# Side-chain swaps in a minibinder against a Clostridiales cytidine deaminase

A glycine, lying where a loop turns into a strand, marks the site studied here on cytidine deaminase from a Clostridiales bacterium. Beside the strand runs a helix bearing alanines and charged residues, and an 80-residue minibinder addresses both with its first two helices. All structures here are models, and every effect on binding is predicted from them rather than measured.

Target sequence: MRPLTDEALIQAARAMLERSYAPFSHYAVGAALLGSDGKVYTGCNIESAAFGATLCAERGAICNAFAQGCRSFVRGAVISSGDGYCTPCGICRQLLFEFSDHLVMLCCRNDGAYLALTAEELLPHGFQSETME

Starting binder: DRGDRDLLRAMAEIFLGFYEDGEYEPAGNTLEQAIEQAREDLPDDREVRRLLDEVRRAHRAGDDAAVERAAERLIDYLAQ

Computed backbone of the complex, before any changes:
């Protein structure tokens, strides 16, 4: 992946911060996933008063991709309104691992710094579907 | 708004990256996505529509130099 394309993917994730619905925590998260089809799938977090209904940004992006027929991701970016590096939550790490096509996630800070972590680095020894193999 | 323009600019940059790498099928997919995104997010911006149409026409014609020029103009316009 070329560095210019990484900056564009981060920019797509950052653009989603404005669409976040986080009235309880005020912690906005934006995500962008590059599918193996070449399309960019974005998401933002949606907080609910019912905790189980809260949706993380990465899962939103995955849902968008699935609805459009894409189930495989090669690169992604995640960024938040908070300080420090934004990394996926545990549920999202499992999903990113399952649908990875050599996926690298750019876990961003707001000042332009990021960690580039593979799906395996994010979730060591992740659970694999028994039906995959 | 600025977020909408930044998202579309990101798609245009990703398109150009695929195109320059010779990955024309993913590039075509990104271009089609960008056209649809512009209709949803920037329906009243005629310059965006004109520049995307120019990229699409050049891409269909196989005119690589025209594709790159039009995509760069679109990216620059969206950055303003």
């Amino acid at each position: 992946m070329r560095p210019l394309t990484d900056e564009a993917l981060i920019q797509a994730a950052r653009a989603m911060l404005e669409r976040s619905y986080a009235p309880f925590s005020h912690y906005a998260v934006g995500a962008a996933l590059l599918g193996s089809d070449g399309k960019v799938y974005t998401g933002c977090n949606i907080e609910s008063a019912a905790f189980g209904a809260t949706l993380c940004a990465e899962r939103g992006a995955i849902c968008n991709a699935f609805a459009q027929g894409c189930r495989s991701f090669v690169r992604g970016a995640v960024i938040s309104s908070g300080d420090g590096y934004c990394t996926p939550c545990g549920i999202c790490r499992q999903l990113l691992f399952e649908f990875s096509d050599h996926l690298v996630m750019l876990c961003c800070r707001n000042d332009g710094a990021y960690l580039a972590l593979t799906a395996e680095e994010l979730l060591p020894h992740g659970f694999q579907s028994e039906t995959m193999e | 708004d600025r977020g909408d323009r930044d998202l579309l600019r990101a798609m245009a940059e990703i398109f150009l990256g695929f195109y320059e790498d010779g990955e024309y099928e993913p590039a075509g997919n990104t271009l089609e996505q960008a056209i649809e995104q512009a209709r949803e997010d920037l329906p009243d911006d005629r310059e965006v529509r004109r520049l995307l149409d120019e990229v699409r026409r050049a891409h269909r014609a196989g005119d690589d130099a025209a594709v790159e020029r039009a995509a760069e103009r679109l990216i620059d316009y969206l950055a303003q």

Each round applies one or more swaps to the parent sequence, meaning the best binder so far. Swaps always concern the binder, and target residues are identified as such.

## Round 1: G3N

G3, in the binder's first helix, only grazes target A15 and E18. Introduced into the binder, G3N gives a predicted affinity that is compromised, and it is dropped. The asparagine packs against target E18 and hydrogen-bonds to it, but the salt bridge from binder D41 to target R19 disappears. The new bond may cost more than it returns.

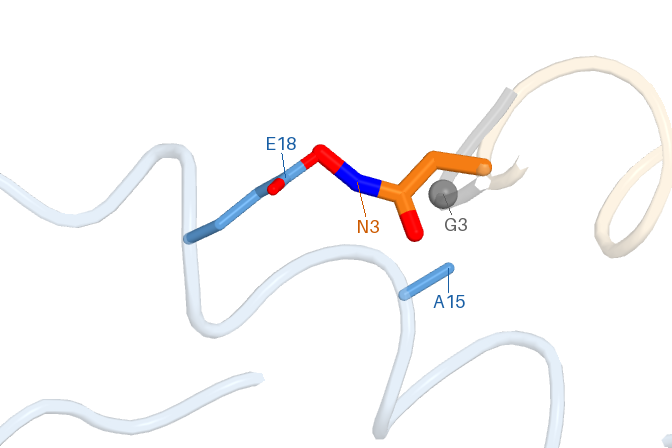
G3N beside target A15 and E18, with the old side chain in gray, the new one in orange and target residues in blue. These views use one predicted model apiece and draw its polar contacts as dashes; the description keeps to bonds found in a majority of the models.

## Round 2: P26A

P26, in the second helix, lightly touches target D37 and G38. Predicted affinity after P26A stands about level with that of the parent sequence, which is retained. Alanine makes the same faint contacts, suggesting that the proline ring contributes little. Binder I14 loses its packing on target T5 without evident cost.

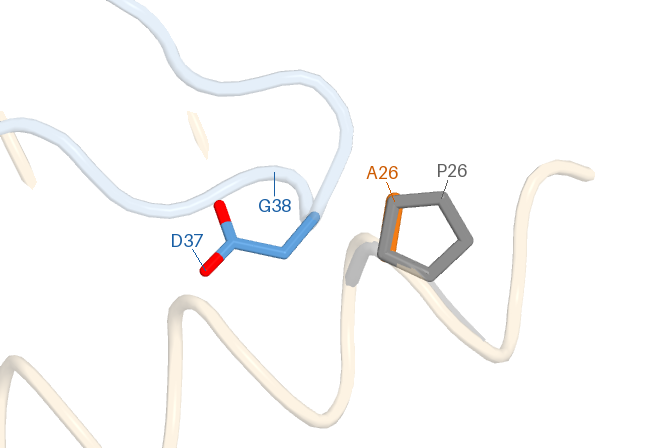
P26A near target D37 and G38.

## Round 3: L7M+M11K+E20Q

Binder L7 packs on target A12, M11 brushes target V40, and E20 forms a salt bridge with target R2. Introducing L7M+M11K+E20Q is expected to lower binding sharply, and the set is discarded.

M7 still covers target A12, K11 finds no steady partner, and Q20 keeps only a hydrogen bond to target R2. Binder D41 loses its bridge to target R19, while D1 is no longer near the like-charged target E18. Lost ion pairs and a lysine near nonpolar surface are plausible causes, but the swaps cannot be judged separately.

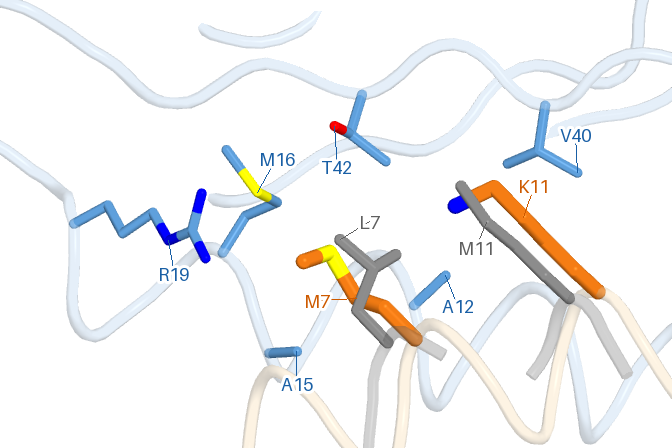
L7M and M11K with target A12, A15, M16, R19, V40 and T42.

## Round 4: I14H

I14, in the first helix, rests against T5 and A8 of the target helix. With I14H on the binder, computed binding is far down on the parent sequence, and isoleucine stays. The variant cannot be placed reliably on the target. A flat, polar ring probably substitutes poorly for a branched hydrocarbon on this surface.

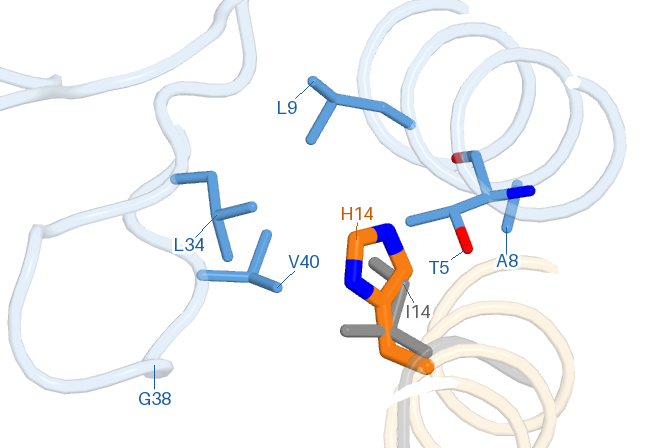
I14H laid onto the earlier design's pose, among target T5, A8, L9, L34, G38 and V40.

## Round 5: D6Y

D6, in the first helix, makes only glancing contact with target Q11 and A15. D6Y makes predicted binding weaker and is not kept. Despite its size, tyrosine engages these residues no more closely. Binder I14 leaves target T5, but that was harmless in round 2, so the contacts do not explain the decline.

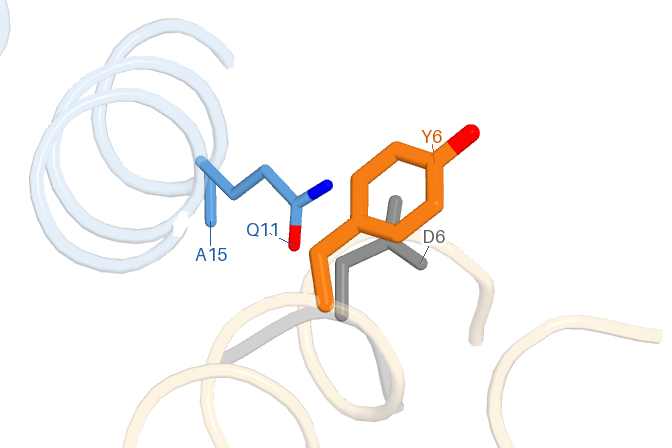
D6Y beside target Q11 and A15.

## Round 6: A10M

Binder A10 packs against target A8 and A12, a turn apart on their helix. Introduced into the binder, A10M gives a modelled affinity that is severely compromised, and the parent sequence stands. No dependable bound arrangement emerges. Facing alanines let helices approach closely, and methionine probably needs more room than this junction offers.

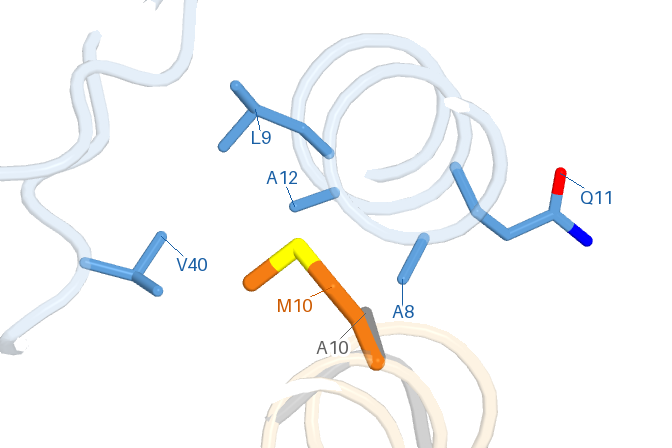
A10M laid onto the earlier design's pose, with target A8, L9, Q11, A12 and V40.

## Round 7: D4S+E20S+Q33A

Binder D4 and E20 form salt bridges with target R19 and R2, respectively. Q33, in the second helix, lies on target K39 and V40 and hydrogen-bonds to the backbone of the latter. Predicted affinity after D4S+E20S+Q33A stands far below that of the parent sequence, and none is adopted.

The model gives no trustworthy placement. The shorter, uncharged side chains presumably remove anchors across the site, although their individual shares are unknown.

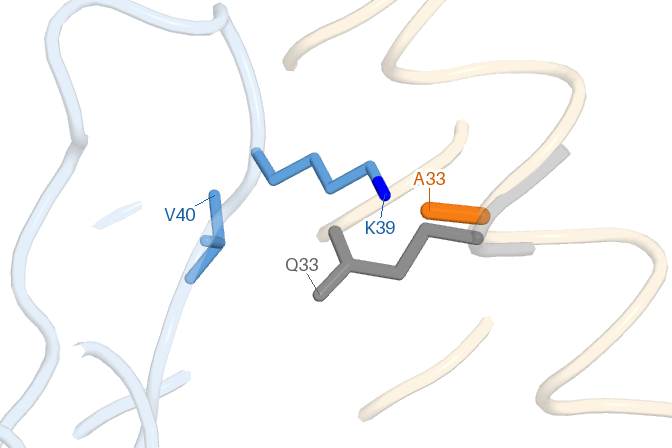
Q33A beside target K39 and V40.

## Round 8: I14F

This round returns to binder I14 and its packing on target T5 and A8. Introducing I14F is predicted to lower binding greatly, so the swap is rejected. As with histidine, the bound position is uncertain. Because phenylalanine is nonpolar, polarity alone cannot account for both results, and the likelier common problem is that a rigid ring does not fit.

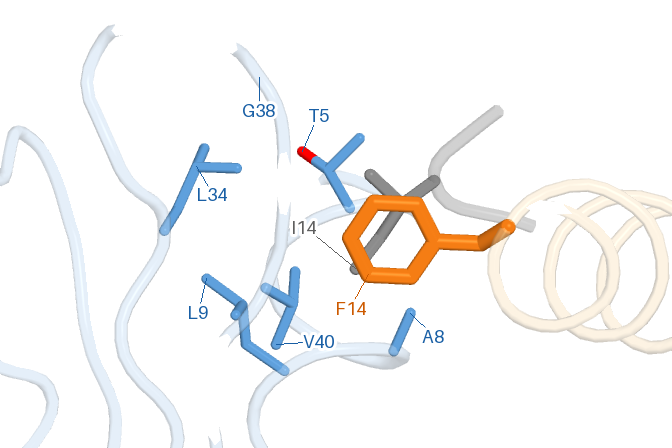
I14F among target T5, A8, L9, L34, G38 and V40.

## Round 9: F18L

F18, further along the first helix, packs on L34 and G38 in the target's strands. With F18L on the binder, predicted binding is up, and this variant becomes the parent sequence.

Leucine only skims target G38, and binder I14 loses contact with target T5, so added contacts cannot explain the gain. A smaller nonpolar side chain may let the binder settle more comfortably against the strand.

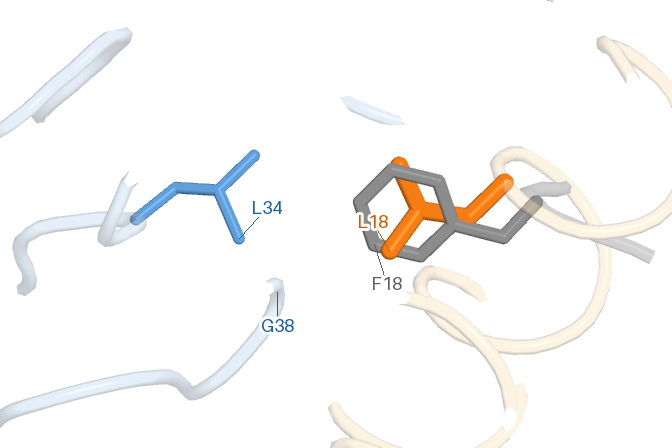
F18L beside target L34 and G38.

## Round 10: D1S+R9S+P26A

D1, in the binder's N-terminal loop, sits near the like-charged target E18. Binder R9 grazes target Q11, and P26 grazes target S36, D37 and G38. D1S+R9S+P26A makes predicted binding stronger, and all three swaps pass into the parent sequence.

S1 hydrogen-bonds to target E18, while S9 and A26 remain marginal contacts. Trading repulsion for a hydrogen bond is an attractive explanation, especially as P26A alone was neutral earlier. However, D1S is never tested alone, and binder D4 now lies close to target E18, so some repulsion remains.

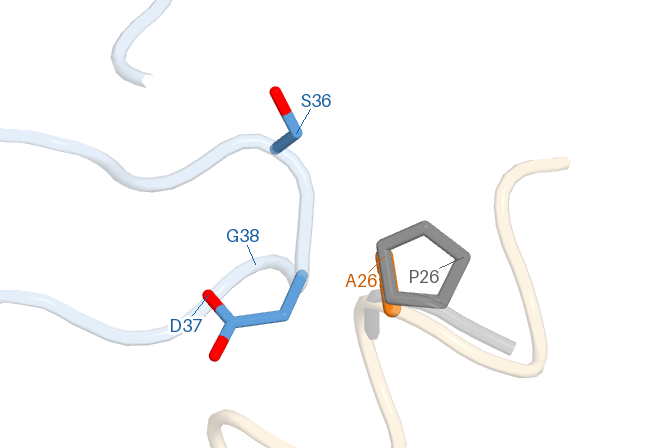
P26A with target S36, D37 and G38.

## Round 11: Q33N

Binder Q33 packs on target K39 and V40 and bonds to the backbone of that valine. Introduced into the binder, Q33N gives a predicted affinity that is essentially conserved, and glutamine is retained.

The shorter amide keeps the backbone bond and the packing on target K39, which probably explains the tolerance. It gives up packing on target V40, which binder M11 takes up, and binder L18 loses the packing it makes on target G38 in the parent sequence.

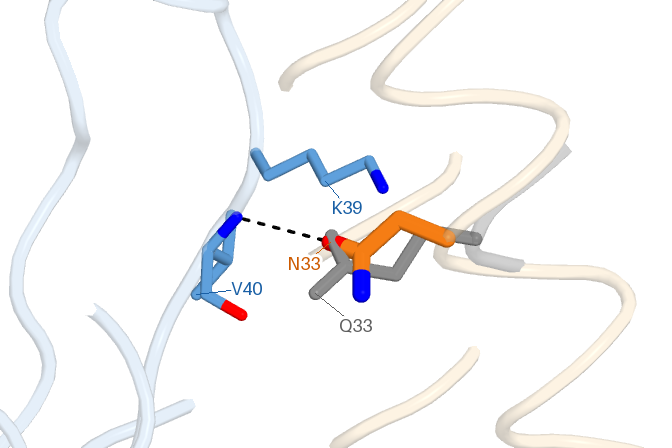
Q33N beside target K39 and V40.

## Round 12: M11I

In the parent sequence, M11 of the first helix scarcely reaches target V40. Computed affinity after M11I stands roughly level with that of the parent sequence, so methionine remains. Isoleucine has no persistent target contact, which suggests that the original touch is dispensable.

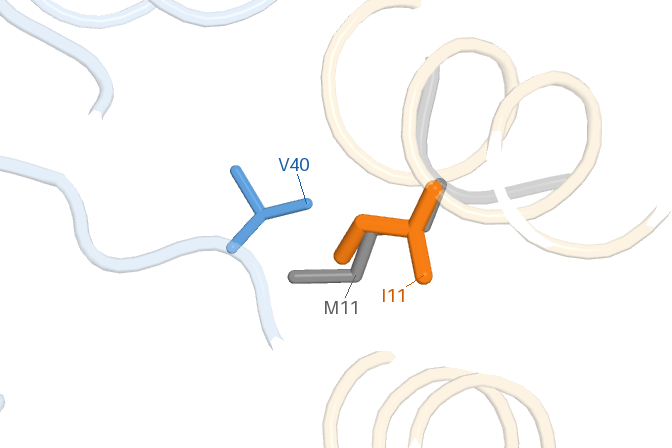
M11I near target V40.

## Round 13: N29A

N29, in the second helix, hydrogen-bonds to the backbone of target D37 and packs on target K39. Introducing N29A is expected to lower binding, and it is not carried forward. Alanine preserves the packing, but a methyl group cannot form the hydrogen bond, whose loss is the likely cause.

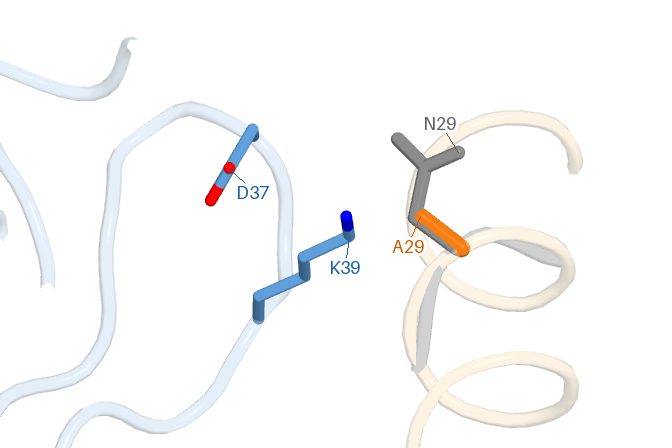
N29A with target D37 and K39.

## Round 14: A26L

Binder A26 lies at the fringe of target D37 and G38. With A26L on the binder, modelled binding is about flat, and alanine stays. Leucine does pack on target D37, but hydrocarbon against a charged loop residue probably earns little. Proline, alanine and leucine all appear acceptable here.

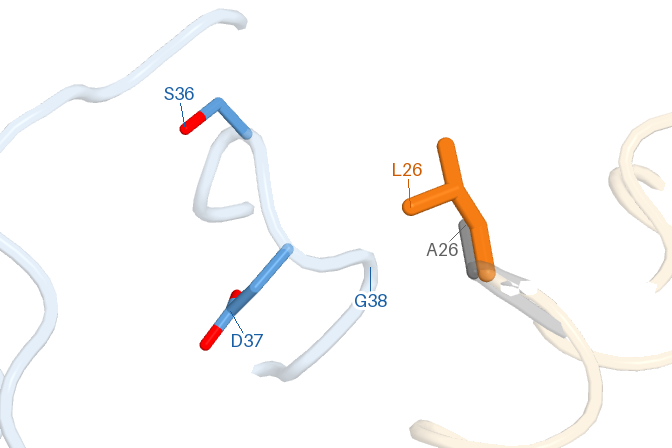
A26L with target S36, D37 and G38.

## Round 15: G3H+A10W+T30H

Binder G3 brushes target A15 and E18, A10 packs on target A8, Q11 and A12, and T30, in the second helix, hydrogen-bonds to the backbone of target G38. G3H+A10W+T30H makes predicted binding much weaker, and the set is abandoned.

No credible complex is obtained. Crowding by tryptophan would agree with the A10M result, but the histidines also add bulk and one replaces a backbone-bonding threonine, so blame cannot be apportioned.

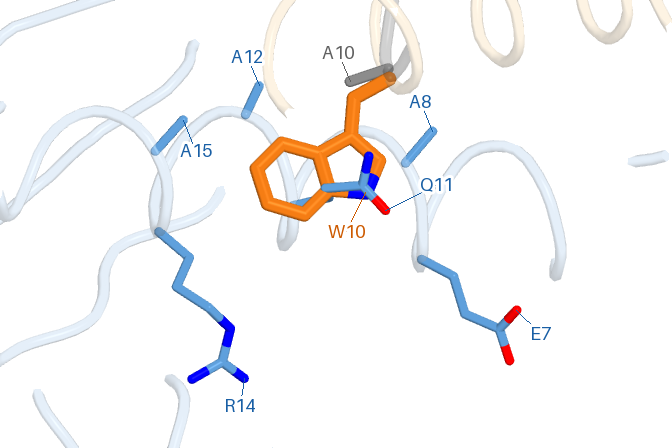
A10W laid onto the earlier design's pose, with target E7, A8, Q11, A12, R14 and A15.

## Round 16: L18R

In the current parent sequence, binder L18 packs on target G38. Introduced into the binder, L18R gives an expected affinity that is compromised, and leucine is kept. Arginine makes only slight contact with target L34 and G38, and neither offers it a countercharge. Together with round 9, this suggests a preference for a moderately sized, nonpolar side chain.

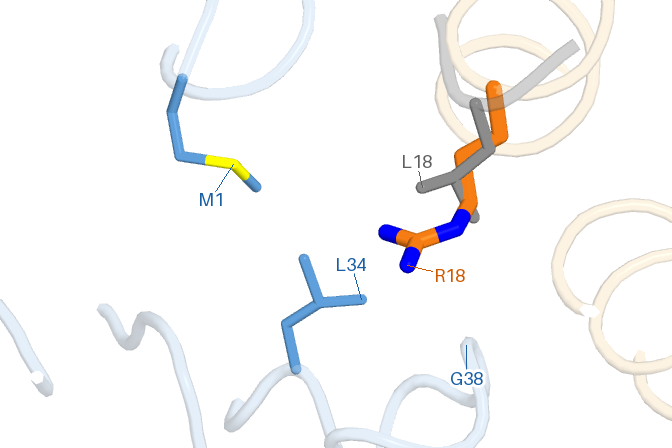
L18R with target M1, L34 and G38.

## Round 17: D6I+L7N+S9N

Binder D6 now packs on target Q11, with a backbone hydrogen bond between them. Binder L7 covers target A12, and S9 grazes target Q11. Predicted affinity after D6I+L7N+S9N stands far below that of the parent sequence, which is unchanged.

I6 packs on target Q11 and A15 without the hydrogen bond, N7 only skirts target A12 and A15, and N9 has no stable partner. Binder A10 loses target A12, and both S1 and D4 withdraw from target E18. The first helix seems to loosen, perhaps because an amide replaces leucine, though no swap is isolated.

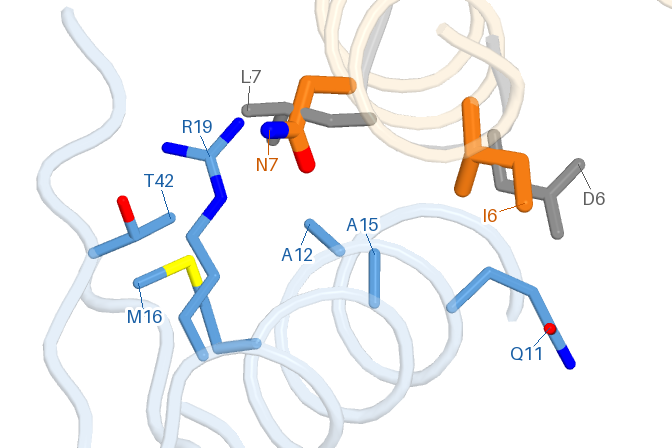
L7N and D6I with target Q11, A12, A15, M16, R19 and T42.

## The resulting binder and what the target favors

The best design carries D1S+R9S+F18L+P26A. It is predicted to bind far better than the starting binder, and its interface is modelled with confidence.

Final binder: SRGDRDLLSAMAEIFLGLYEDGEYEAAGNTLEQAIEQAREDLPDDREVRRLLDEVRRAHRAGDDAAVERAAERLIDYLAQ

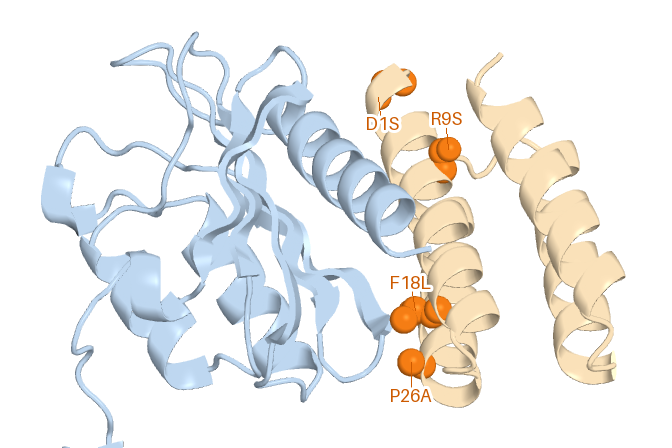
The final complex, with the target in pale blue, the binder in pale orange and side chains that differ from the start as orange spheres.

The predictions favor a close-fitting aliphatic face on the binder's first helix. In the final model, L7 covers target A12, A10 nestles against target A8, Q11 and A12, I14 meets target A8, L9 and V40, and L18 lies on target G38. Position 10 appears to need a small side chain, position 14 is best left as isoleucine, and position 18 prefers leucine to phenylalanine or arginine.

On the second helix, the models favor polar side chains that bond to the target's backbone: N29 to target D37, T30 to target G38, and either amide at position 33 to target V40. The evidence is most direct for N29. At the edge, binder D4 and D41 pair with target R19, and serine at position 1 suits target E18, although neither feature is tested in isolation.

Binder position 26 is permissive, and position 11 accepts isoleucine as well as methionine. The predictions argue against bulk at position 10, rings at 14, asparagine at 3, tyrosine at 6, and stripping away the polar anchors.